The target was transmembrane protein 256 homolog: MAAVASVGQSVFYKIAGVSGFFAVIAGAYGSHAPSLNKPEAVKYKEVMQTGNLYHLVHTIVLLAVPFANKPKLVGGIFVTGMTLFSGSCYVVALAQNRKLGRLAPVGGTLLMAGWLAFLL

The starting binder was an antibody Fv: VH: EVQLVQSGAEVKKPGASVKVSCKASGYTLTDYDMHWVRQAPGQGLEWIGGIEKDNGLTIYRRKFQGRVTMTADTSTSTVYMELSSLRSEDTAVYYCAREKGNGFDYWGQGTLVTVSS VL: DVQVTQSPSSLSASVGDRVTITCRSSQSEVDDFTPLFYSWYLHKPGKAPQLLIYEDSNRASGVPDRFSGSGSGTDFTLTISSLQPEDFATYYCMQADSYFPTFGQGTKVEIK

A model of the two together, with the target as the first chain:
């Protein structure tokens, strides 16, 4: 009972709510944006979809973060990793500029570290 | 009319440095990335590095890291490539090339750099 | 390091022939957080290279429609539908990622 009440008060539960709301918007925009539906933009649309997939998946993971042994560490790593990875994907796709994705590998590494941080 | 005009041929000894210029006209230099590509005799094209339009960030192929410096002078619309510690295998034609649309759409005429003792 | 390999290294062809050159990369599009783009260049001795195809399949300004680019994944193709006398040259593909453009080794197209 106390653990369940503590989860609802967690900042990561609230972050997940906001993040999920924007992830749904980004998915809808990525599907319907005229600039991403041109034949020459196919690769940028794929990047948008990848960024959105990782955004949604790791938003769901934030709902589990309050149950971790070290929730501030795990949640902080995931929020930073999601921002850098999915944020880079979105920026690359929306600006249609391949060079804007150089931080995505750092984001991906942080996401991997976040998963491993559950073991701590 | 977009043009990239490079400095003339150079003959250098091993261990020296060379600085090749590339003057851009017909567009604003800072609107597009600039790259340097070389071709040694009997070899294919080899990308050396580039300078980014917005921030001046330079990215170099690892084999040239530490020996190459690329700079831009926006007041003269000119990009420079300086290659130091020259070796005989650096003998090549050096091109500057503008990047647009993820391809190199305009190229300089080439500058022959010969490194011989 | 990314390796970009063209096939064939050279070919002999006659005017009017259909010519196909393939470009293969060791890096796949599965590094998908940034897109990879391919471009094709024509190079004649004593002249600067000339852009033919950018972003995999788009013809550059002034390039005849006999030149076309296609492909996906790690394999990209330049096709010349009907070879003309001015098309005898060396052709290069280039892969561009978020950091490093990489050229293939080149394909020499010679008159038969």
């Amino acid at each position: 009972m106390a653990a369940v009440a503590s989860v609802g008060q967690s900042v990561f539960y609230k972050i997940a709510g906001v993040s999920g709301f924007f992830a749904v918007i980004a998915g809808a925009y990525g599907s319907h944006a005229p600039s991403l539906n041109k034949p020459e933009a196919v690769k940028y649309k794929e990047v948008m979809q990848t960024g959105n997939l990782y955004h949604l998946v790791h938003t769901i993971v934030l709902l589990a973060v309050p149950f971790a042994n070290k929730p501030k560490l795990v949640g902080g790593i995931f929020v930073t990793g999601m921002t850098l990875f999915s944020g880079s994907c979105y920026v690359v796709a929306l600006a249609q500029n391949r060079k804007l994705g150089r931080l995505a590998p750092v984001g991906g590494t942080l996401l991997m570290a976040g998963w491993l941080a559950f073991l701590l | 009319e977009v043009q990239l005009v490079q400095s003339g041929a150079e003959v250098k000894k091993p261990g020296a440095s060379v600085k090749v210029s590339c003057k851009a006209s017909g567009y604003t230099l800072t609107d597009y990335d600039m790259h340097w590509v070389r071709q040694a005799p009997g070899q294919g094209l080899e990308w050396i590095g580039g300078i980014e339009k917005d921030n001046g960030l330079t990215i170099y192929r690892r084999k040239f890291q530490g020996r190459v410096t690329m700079t831009a002078d926006t007041s003269t619309s000119t990009v420079y490539m300086e290659l130091s510690s020259l070796r005989s295998e650096d003998t090549a034609v050096y091109y500057c090339a503008r990047e647009k649309g993820n391809g190199f759409d305009y190229w300089g005429q080439g500058t022959l750099v010969t490194v011989s003792s | 390091d990314v390796q970009v390999t063209q096939s064939p290294s050279s070919l002999s062809a006659s005017v009017g022939d259909r010519v196909t050159i393939t470009c293969r990369s060791s890096q796949s599009e599965v590094d998908d957080f940034t897109p990879l783009f391919y471009s094709w260049y024509l190079h004649k001795p004593g002249k600067a290279p000339q852009l033919l195809i950018y972003e995999d399949s788009n013809r550059a300004s002034g390039v005849p429609d006999r030149f076309s680019g296609s492909g996906s994944g790690t394999d990209f193709t330049l096709t010349i539908s009907s070879l003309q006398p001015e098309d005898f040259a060396t052709y290069y593909c280039m892969q561009a990622d978020s950091y490093f453009p990489t050229f293939g080794q080149g394909t020499k197209v010679e008159i038969k």

The site was mostly helical, with a basic group of Lys43, Arg98, Lys99 and Arg102 beside a largely nonpolar surface that included Val47, Phe85, Val92, Pro105 and Met112. Binder residues are labelled heavy or light and numbered sequentially along each chain; unlabelled residues belong to the target. At the start, heavy Asp33 paired with Lys99, heavy Glu52 with Arg102, and heavy Glu99 with both Arg98 and Lys99. Light Glu29 and light Asp56 paired with Lys43, while CDR-L1 lay against the nonpolar surface.

All structures and changes in binding described here were computed, and none was checked by experiment.

## Candidate 1: heavy 99 and light 56

Heavy Glu99→Gln in CDR-H3, together with light Asp56→Trp in CDR-L2, was predicted to destabilize the complex severely. The glutamate had bridged Arg98 and Lys99, and the aspartate had paired with Lys43. With both charges gone, the antibody could not be placed reliably. Lost charge pairing was a likely cause, though the bulky tryptophan may have contributed. The starting design remained the baseline.

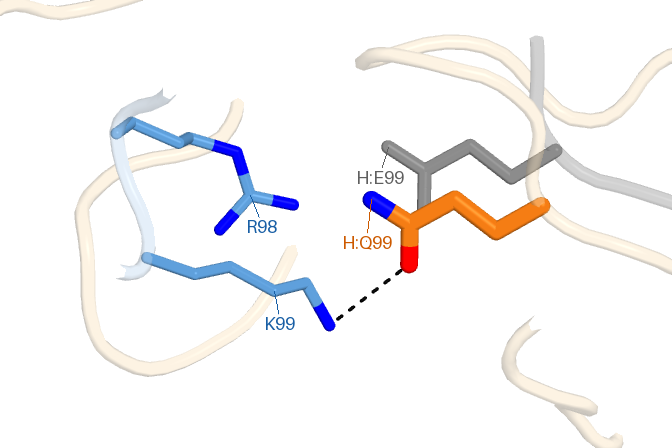
Heavy Glu99→Gln with target Arg98 and Lys99, with gray marking the old side chain, orange the new and blue the target residues. Throughout, dashed lines are the polar contacts of just the one model drawn; the text follows the consensus of the predictions, so the two can differ.

## Candidate 2: light 32

Light Asp32→Phe in CDR-L1 left predicted binding essentially unchanged. The aspartate had only grazed Thr50, and the phenylalanine found no lasting partner. A nonpolar ring apparently offered little without a surface to lie against, and the edit was dropped.

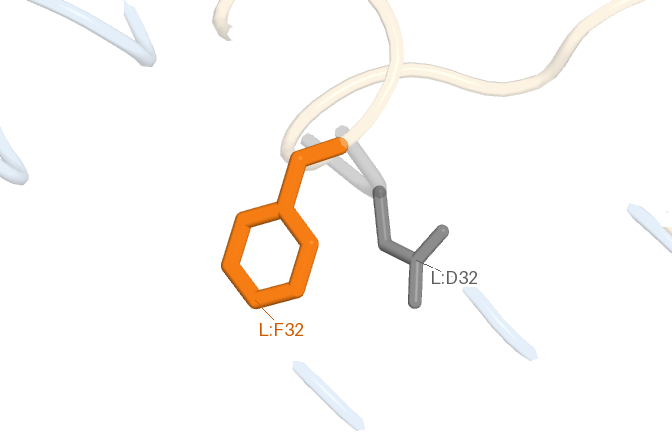
Light Asp32→Phe, with the old binder overlaid on the new pose and no target residue near enough to draw.

## Candidate 3: light 31

Light Asp31→Leu, one position earlier, came out ahead in the prediction. The aspartate had made no consistent contact, whereas leucine nestled against Pro105, Gly108, Thr109 and Met112. This stretch of helix offered no positive charge to a carboxylate and probably suited a branched hydrocarbon better. Nearby, light Asp32 settled against Pro105, and light Phe33 exchanged Ala104 and Pro105 for Thr50. This design became the baseline.

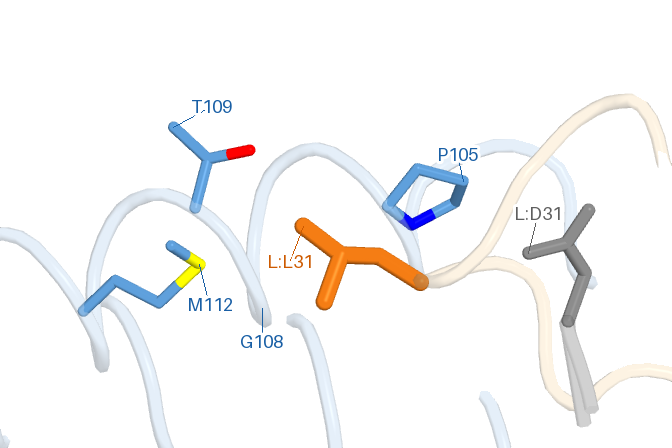
Light Asp31→Leu with target Pro105, Gly108, Thr109 and Met112, the old binder overlaid on the new pose.

## Candidate 4: light 35 and 98

With light Pro35→Phe in CDR-L1 and light Ser98→Ala in CDR-L3, the antibody was predicted to bind more tightly. The proline had touched Lys43, Tyr44, Val47, Val92 and Arg98. Phenylalanine kept the valines and reached Ser88, Cys89, Gly101 and Ala104, small residues that plausibly left room for a ring. The alanine retained the backbone hydrogen bond to Arg102 and added packing against it.

The pose shifted as well. Heavy Asn102 gained a hydrogen bond to Tyr44 and light Phe33 reached Gly108, while light Leu31 let go of Gly108 and Thr109. Burial of the ring was an attractive explanation, but this comparison could not divide the credit. Both edits were carried forward.

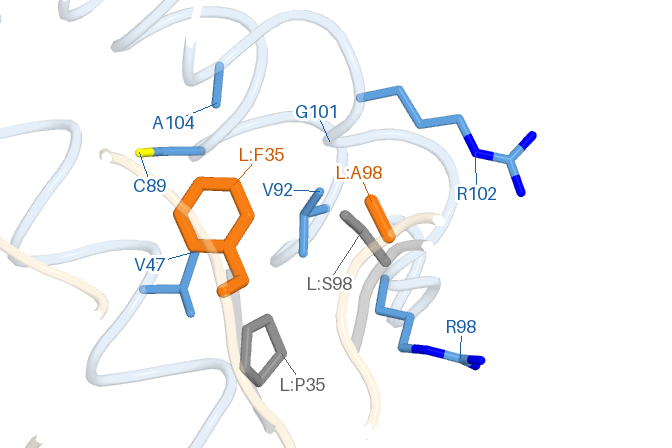
Light Pro35→Phe and light Ser98→Ala with target Val47, Cys89, Val92, Arg98, Gly101, Arg102 and Ala104.

## Candidate 5: light 32 and 35

Combining light Asp32→Ser with the reversal light Phe35→Pro was expected to hurt. Serine brushed Pro105 just as aspartate had, but proline held only Val47 out of the patch the ring had covered. That lost packing seemed the likelier cause, although the serine was not tested alone. The baseline stood.

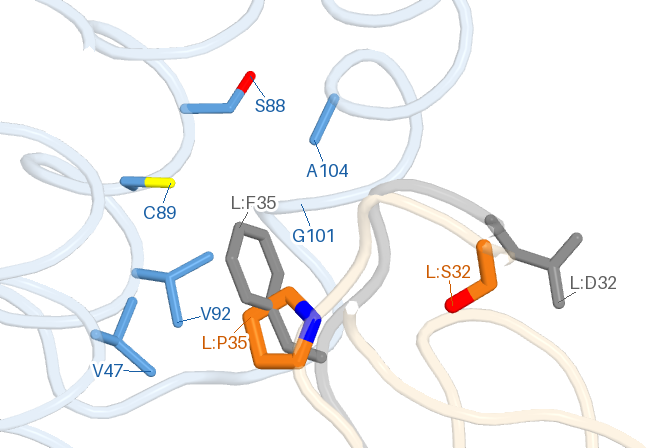
Light Phe35→Pro and light Asp32→Ser with target Val47, Ser88, Cys89, Val92, Gly101 and Ala104.

## Candidate 6: heavy 99

Heavy Glu99→Arg, made alone, fell far behind in the prediction. The glutamate's salt bridges to Arg98 and Lys99 were removed, and no dependable pose emerged. A positive side chain facing two positive target residues presumably turned attraction into repulsion. The glutamate stayed.

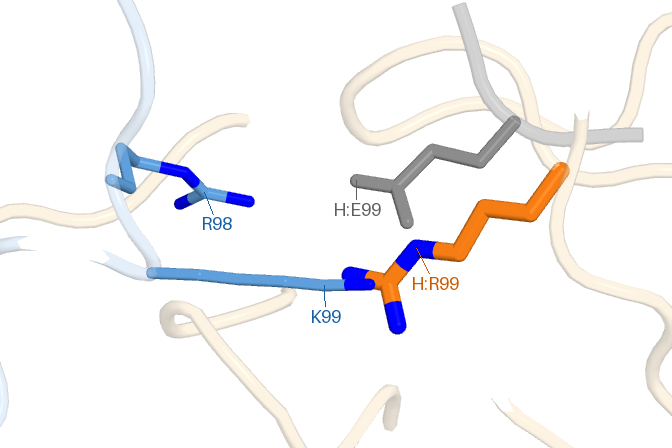
Heavy Glu99→Arg with target Arg98 and Lys99.

## Candidate 7: light 99

Light Tyr99→His in CDR-L3 came out about level with the baseline in the prediction. Both rings rested against Arg102, suggesting that a smaller flat side chain could serve and that the tyrosine hydroxyl mattered little. Tyrosine was retained.

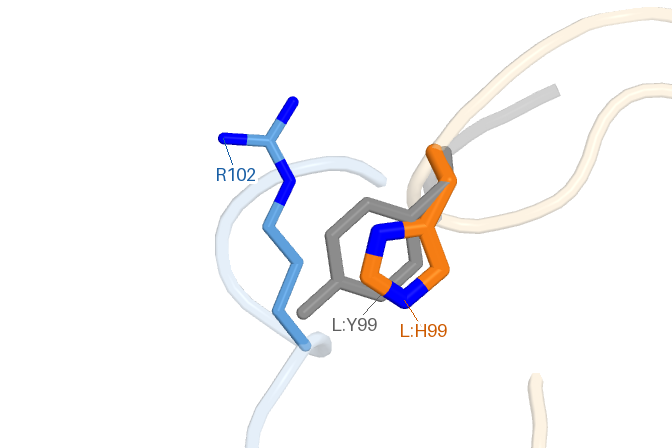
Light Tyr99→His with target Arg102.

## Candidate 8: heavy 58 and light 98

Heavy Thr58→Ile in CDR-H2 and light Ala98→Pro were together predicted to stabilize the complex. Neither residue at heavy 58 made a persistent target contact. The proline preserved the packing and backbone hydrogen bond with Arg102 and also reached Gly101. Its ring may have held CDR-L3 in a suitable shape, though an indirect effect of the isoleucine could not be excluded. Heavy Asn102 lost its packing against Arg98, and light Glu55 its hydrogen bond to Tyr44. Both edits entered the baseline.

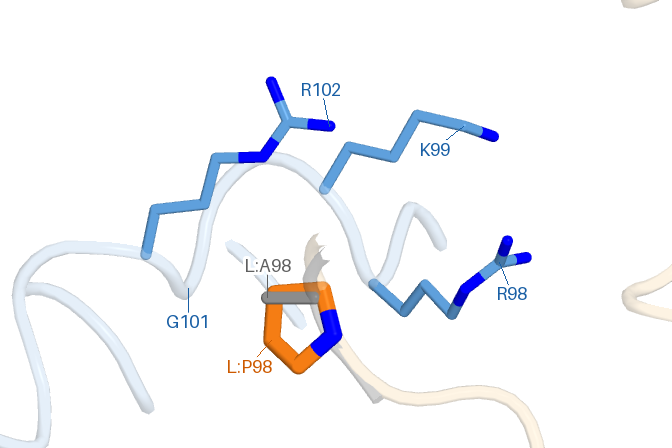
Light Ala98→Pro with target Arg98, Lys99, Gly101 and Arg102.

## Candidate 9: heavy 33 and 99

Heavy Asp33→Pro in CDR-H1, paired with heavy Glu99→Arg, was expected to hurt badly. Both acids had formed salt bridges with Lys99, the glutamate also with Arg98, and without them the model found no convincing arrangement. The arginine alone had already had that effect on the previous baseline, so the proline's own cost remained unknown. Neither edit was kept.

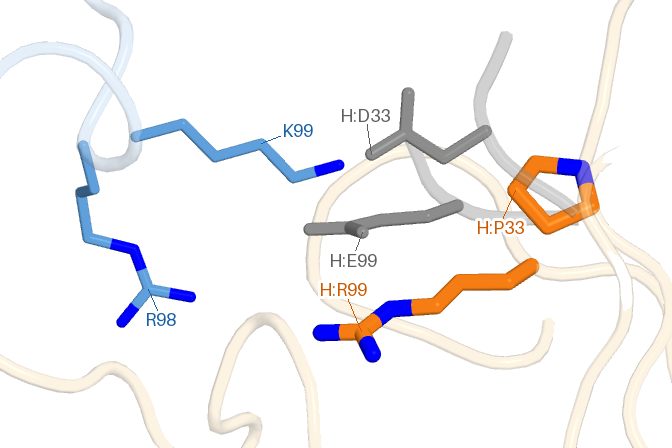
Heavy Glu99→Arg and heavy Asp33→Pro with target Arg98 and Lys99.

## Candidate 10: light 98 and 99

The design carrying light Pro98→Arg and light Tyr99→Glu was predicted to bind far more weakly. The arginine touched Arg102 and Pro105 but lacked the proline's Gly101 contact and backbone hydrogen bond to Arg102. The glutamate replaced ring packing with a salt bridge to Arg102, while light Glu29 lost its bridge to Lys43. The new charge pair apparently could not make up for the disturbed fit, and the baseline was unchanged.

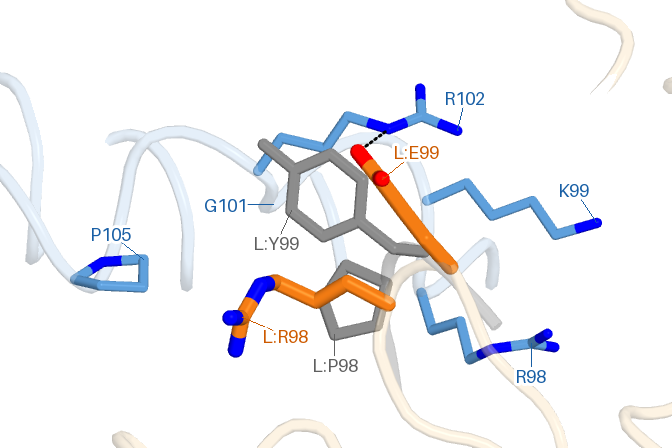
Light Pro98→Arg and light Tyr99→Glu with target Arg98, Lys99, Gly101, Arg102 and Pro105.

## Candidate 11: heavy 53

Heavy Lys53→Leu in CDR-H2 came out behind in the prediction. Neither side chain engaged the target steadily. Neighbouring heavy Glu52 stopped packing against Lys99, but heavy Asn102 and light Glu55 gained contacts with Arg98 and Tyr44, respectively. These mixed changes did not clearly explain the result. The lysine was kept.

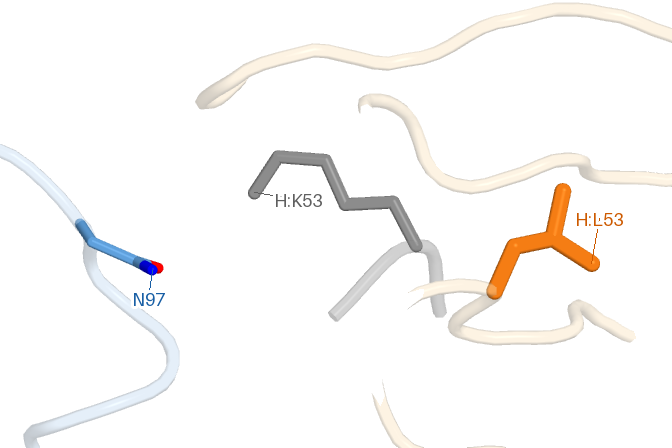
Heavy Lys53→Leu with target Asn97.

## Candidate 12: light 98 and 99

Light Pro98→Gln with light Tyr99→Leu was predicted to destabilize the complex. Glutamine kept the proline's contacts with Gly101 and Arg102, including the backbone hydrogen bond, and leucine still met Arg102. The contacts therefore gave no explanation, though a looser loop or the loss of a flat ring against arginine was possible. The pair was set aside.

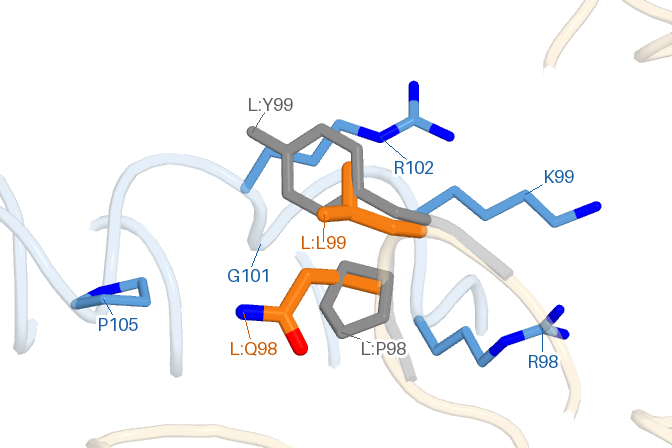
Light Pro98→Gln and light Tyr99→Leu with target Arg98, Lys99, Gly101, Arg102 and Pro105.

## Candidate 13: light 37

Much weaker binding was predicted for light Phe37→Gln in CDR-L1. The ring had lain against Lys43, Tyr44 and Arg98, and with glutamine no trustworthy pose was found. A flexible polar amide was probably a poor substitute against a tyrosine ring and the hydrocarbon stems of lysine and arginine. Phenylalanine remained in the baseline.

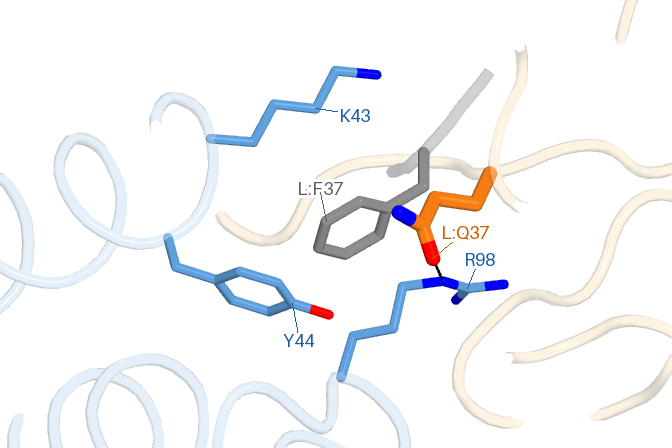
Light Phe37→Gln with target Lys43, Tyr44 and Arg98.

## Candidate 14: light 35 and 36

Light Phe35→Pro plus light Leu36→Lys came out far behind in the prediction. Of the ring's partners, proline retained only Val47 and Val92. The lysine kept the backbone hydrogen bond to Lys43, but the salt bridge from light Glu29 to Lys43 disappeared. Added positive charge near Lys43 may have compounded the lost packing. Neither edit was adopted.

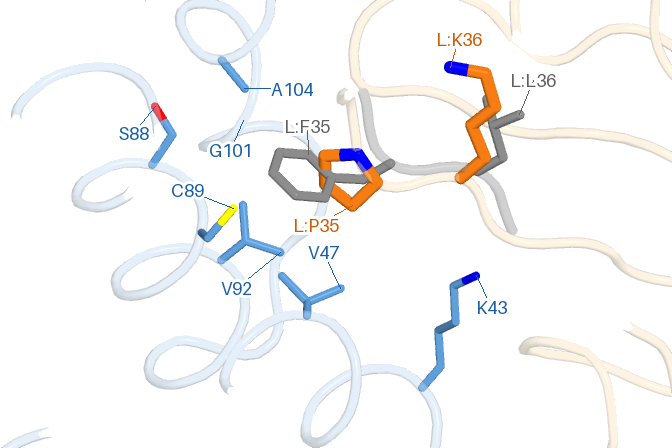
Light Phe35→Pro and light Leu36→Lys with target Lys43, Val47, Ser88, Cys89, Val92, Gly101 and Ala104.

## The final design

Candidate 8 was the best overall, carrying heavy Thr58→Ile, light Asp31→Leu, light Pro35→Phe and light Ser98→Pro. It was predicted to bind far more tightly than the start, with a confidently modelled interface.

Its sequence was: VH: EVQLVQSGAEVKKPGASVKVSCKASGYTLTDYDMHWVRQAPGQGLEWIGGIEKDNGLIIYRRKFQGRVTMTADTSTSTVYMELSSLRSEDTAVYYCAREKGNGFDYWGQGTLVTVSS VL: DVQVTQSPSSLSASVGDRVTITCRSSQSEVLDFTFLFYSWYLHKPGKAPQLLIYEDSNRASGVPDRFSGSGSGTDFTLTISSLQPEDFATYYCMQADPYFPTFGQGTKVEIK

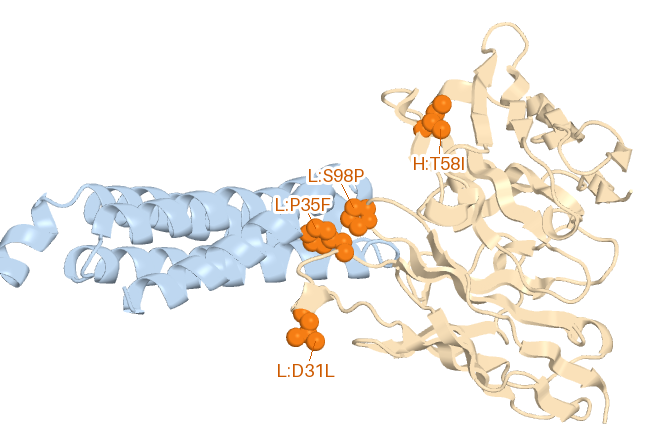
The final complex, with the target pale blue, the binder pale orange and side chains that differ from the start as orange spheres.

## What the target wanted

The predictions favored acids facing the target's basic residues. Heavy Glu99 had the clearest support, while heavy Asp33, heavy Glu52, light Glu29 and light Asp56 supplied the other salt bridges.

In CDR-L1 they favored nonpolar side chains: light Phe35 in the patch around Val47 and Val92, light Phe37 against Lys43, Tyr44 and Arg98, and light Phe33 near Phe85 and Met112. Leucine was preferred to aspartate at light 31, although it was not among the main contacts by the end. Around Arg102, the favored combination was proline at light 98, with its backbone hydrogen bond intact, and a flat ring at light 99.

The predictions argued against a positive charge at heavy 99 and glutamine at light 37. Less directly, through paired edits, they disfavored proline at light 35, lysine at light 36 and flexible replacements for the rings at light 98 and 99. Added hydrophobicity was no general remedy: away from the target surface, it made no predicted difference at light 32 and was expected to hurt at heavy 53.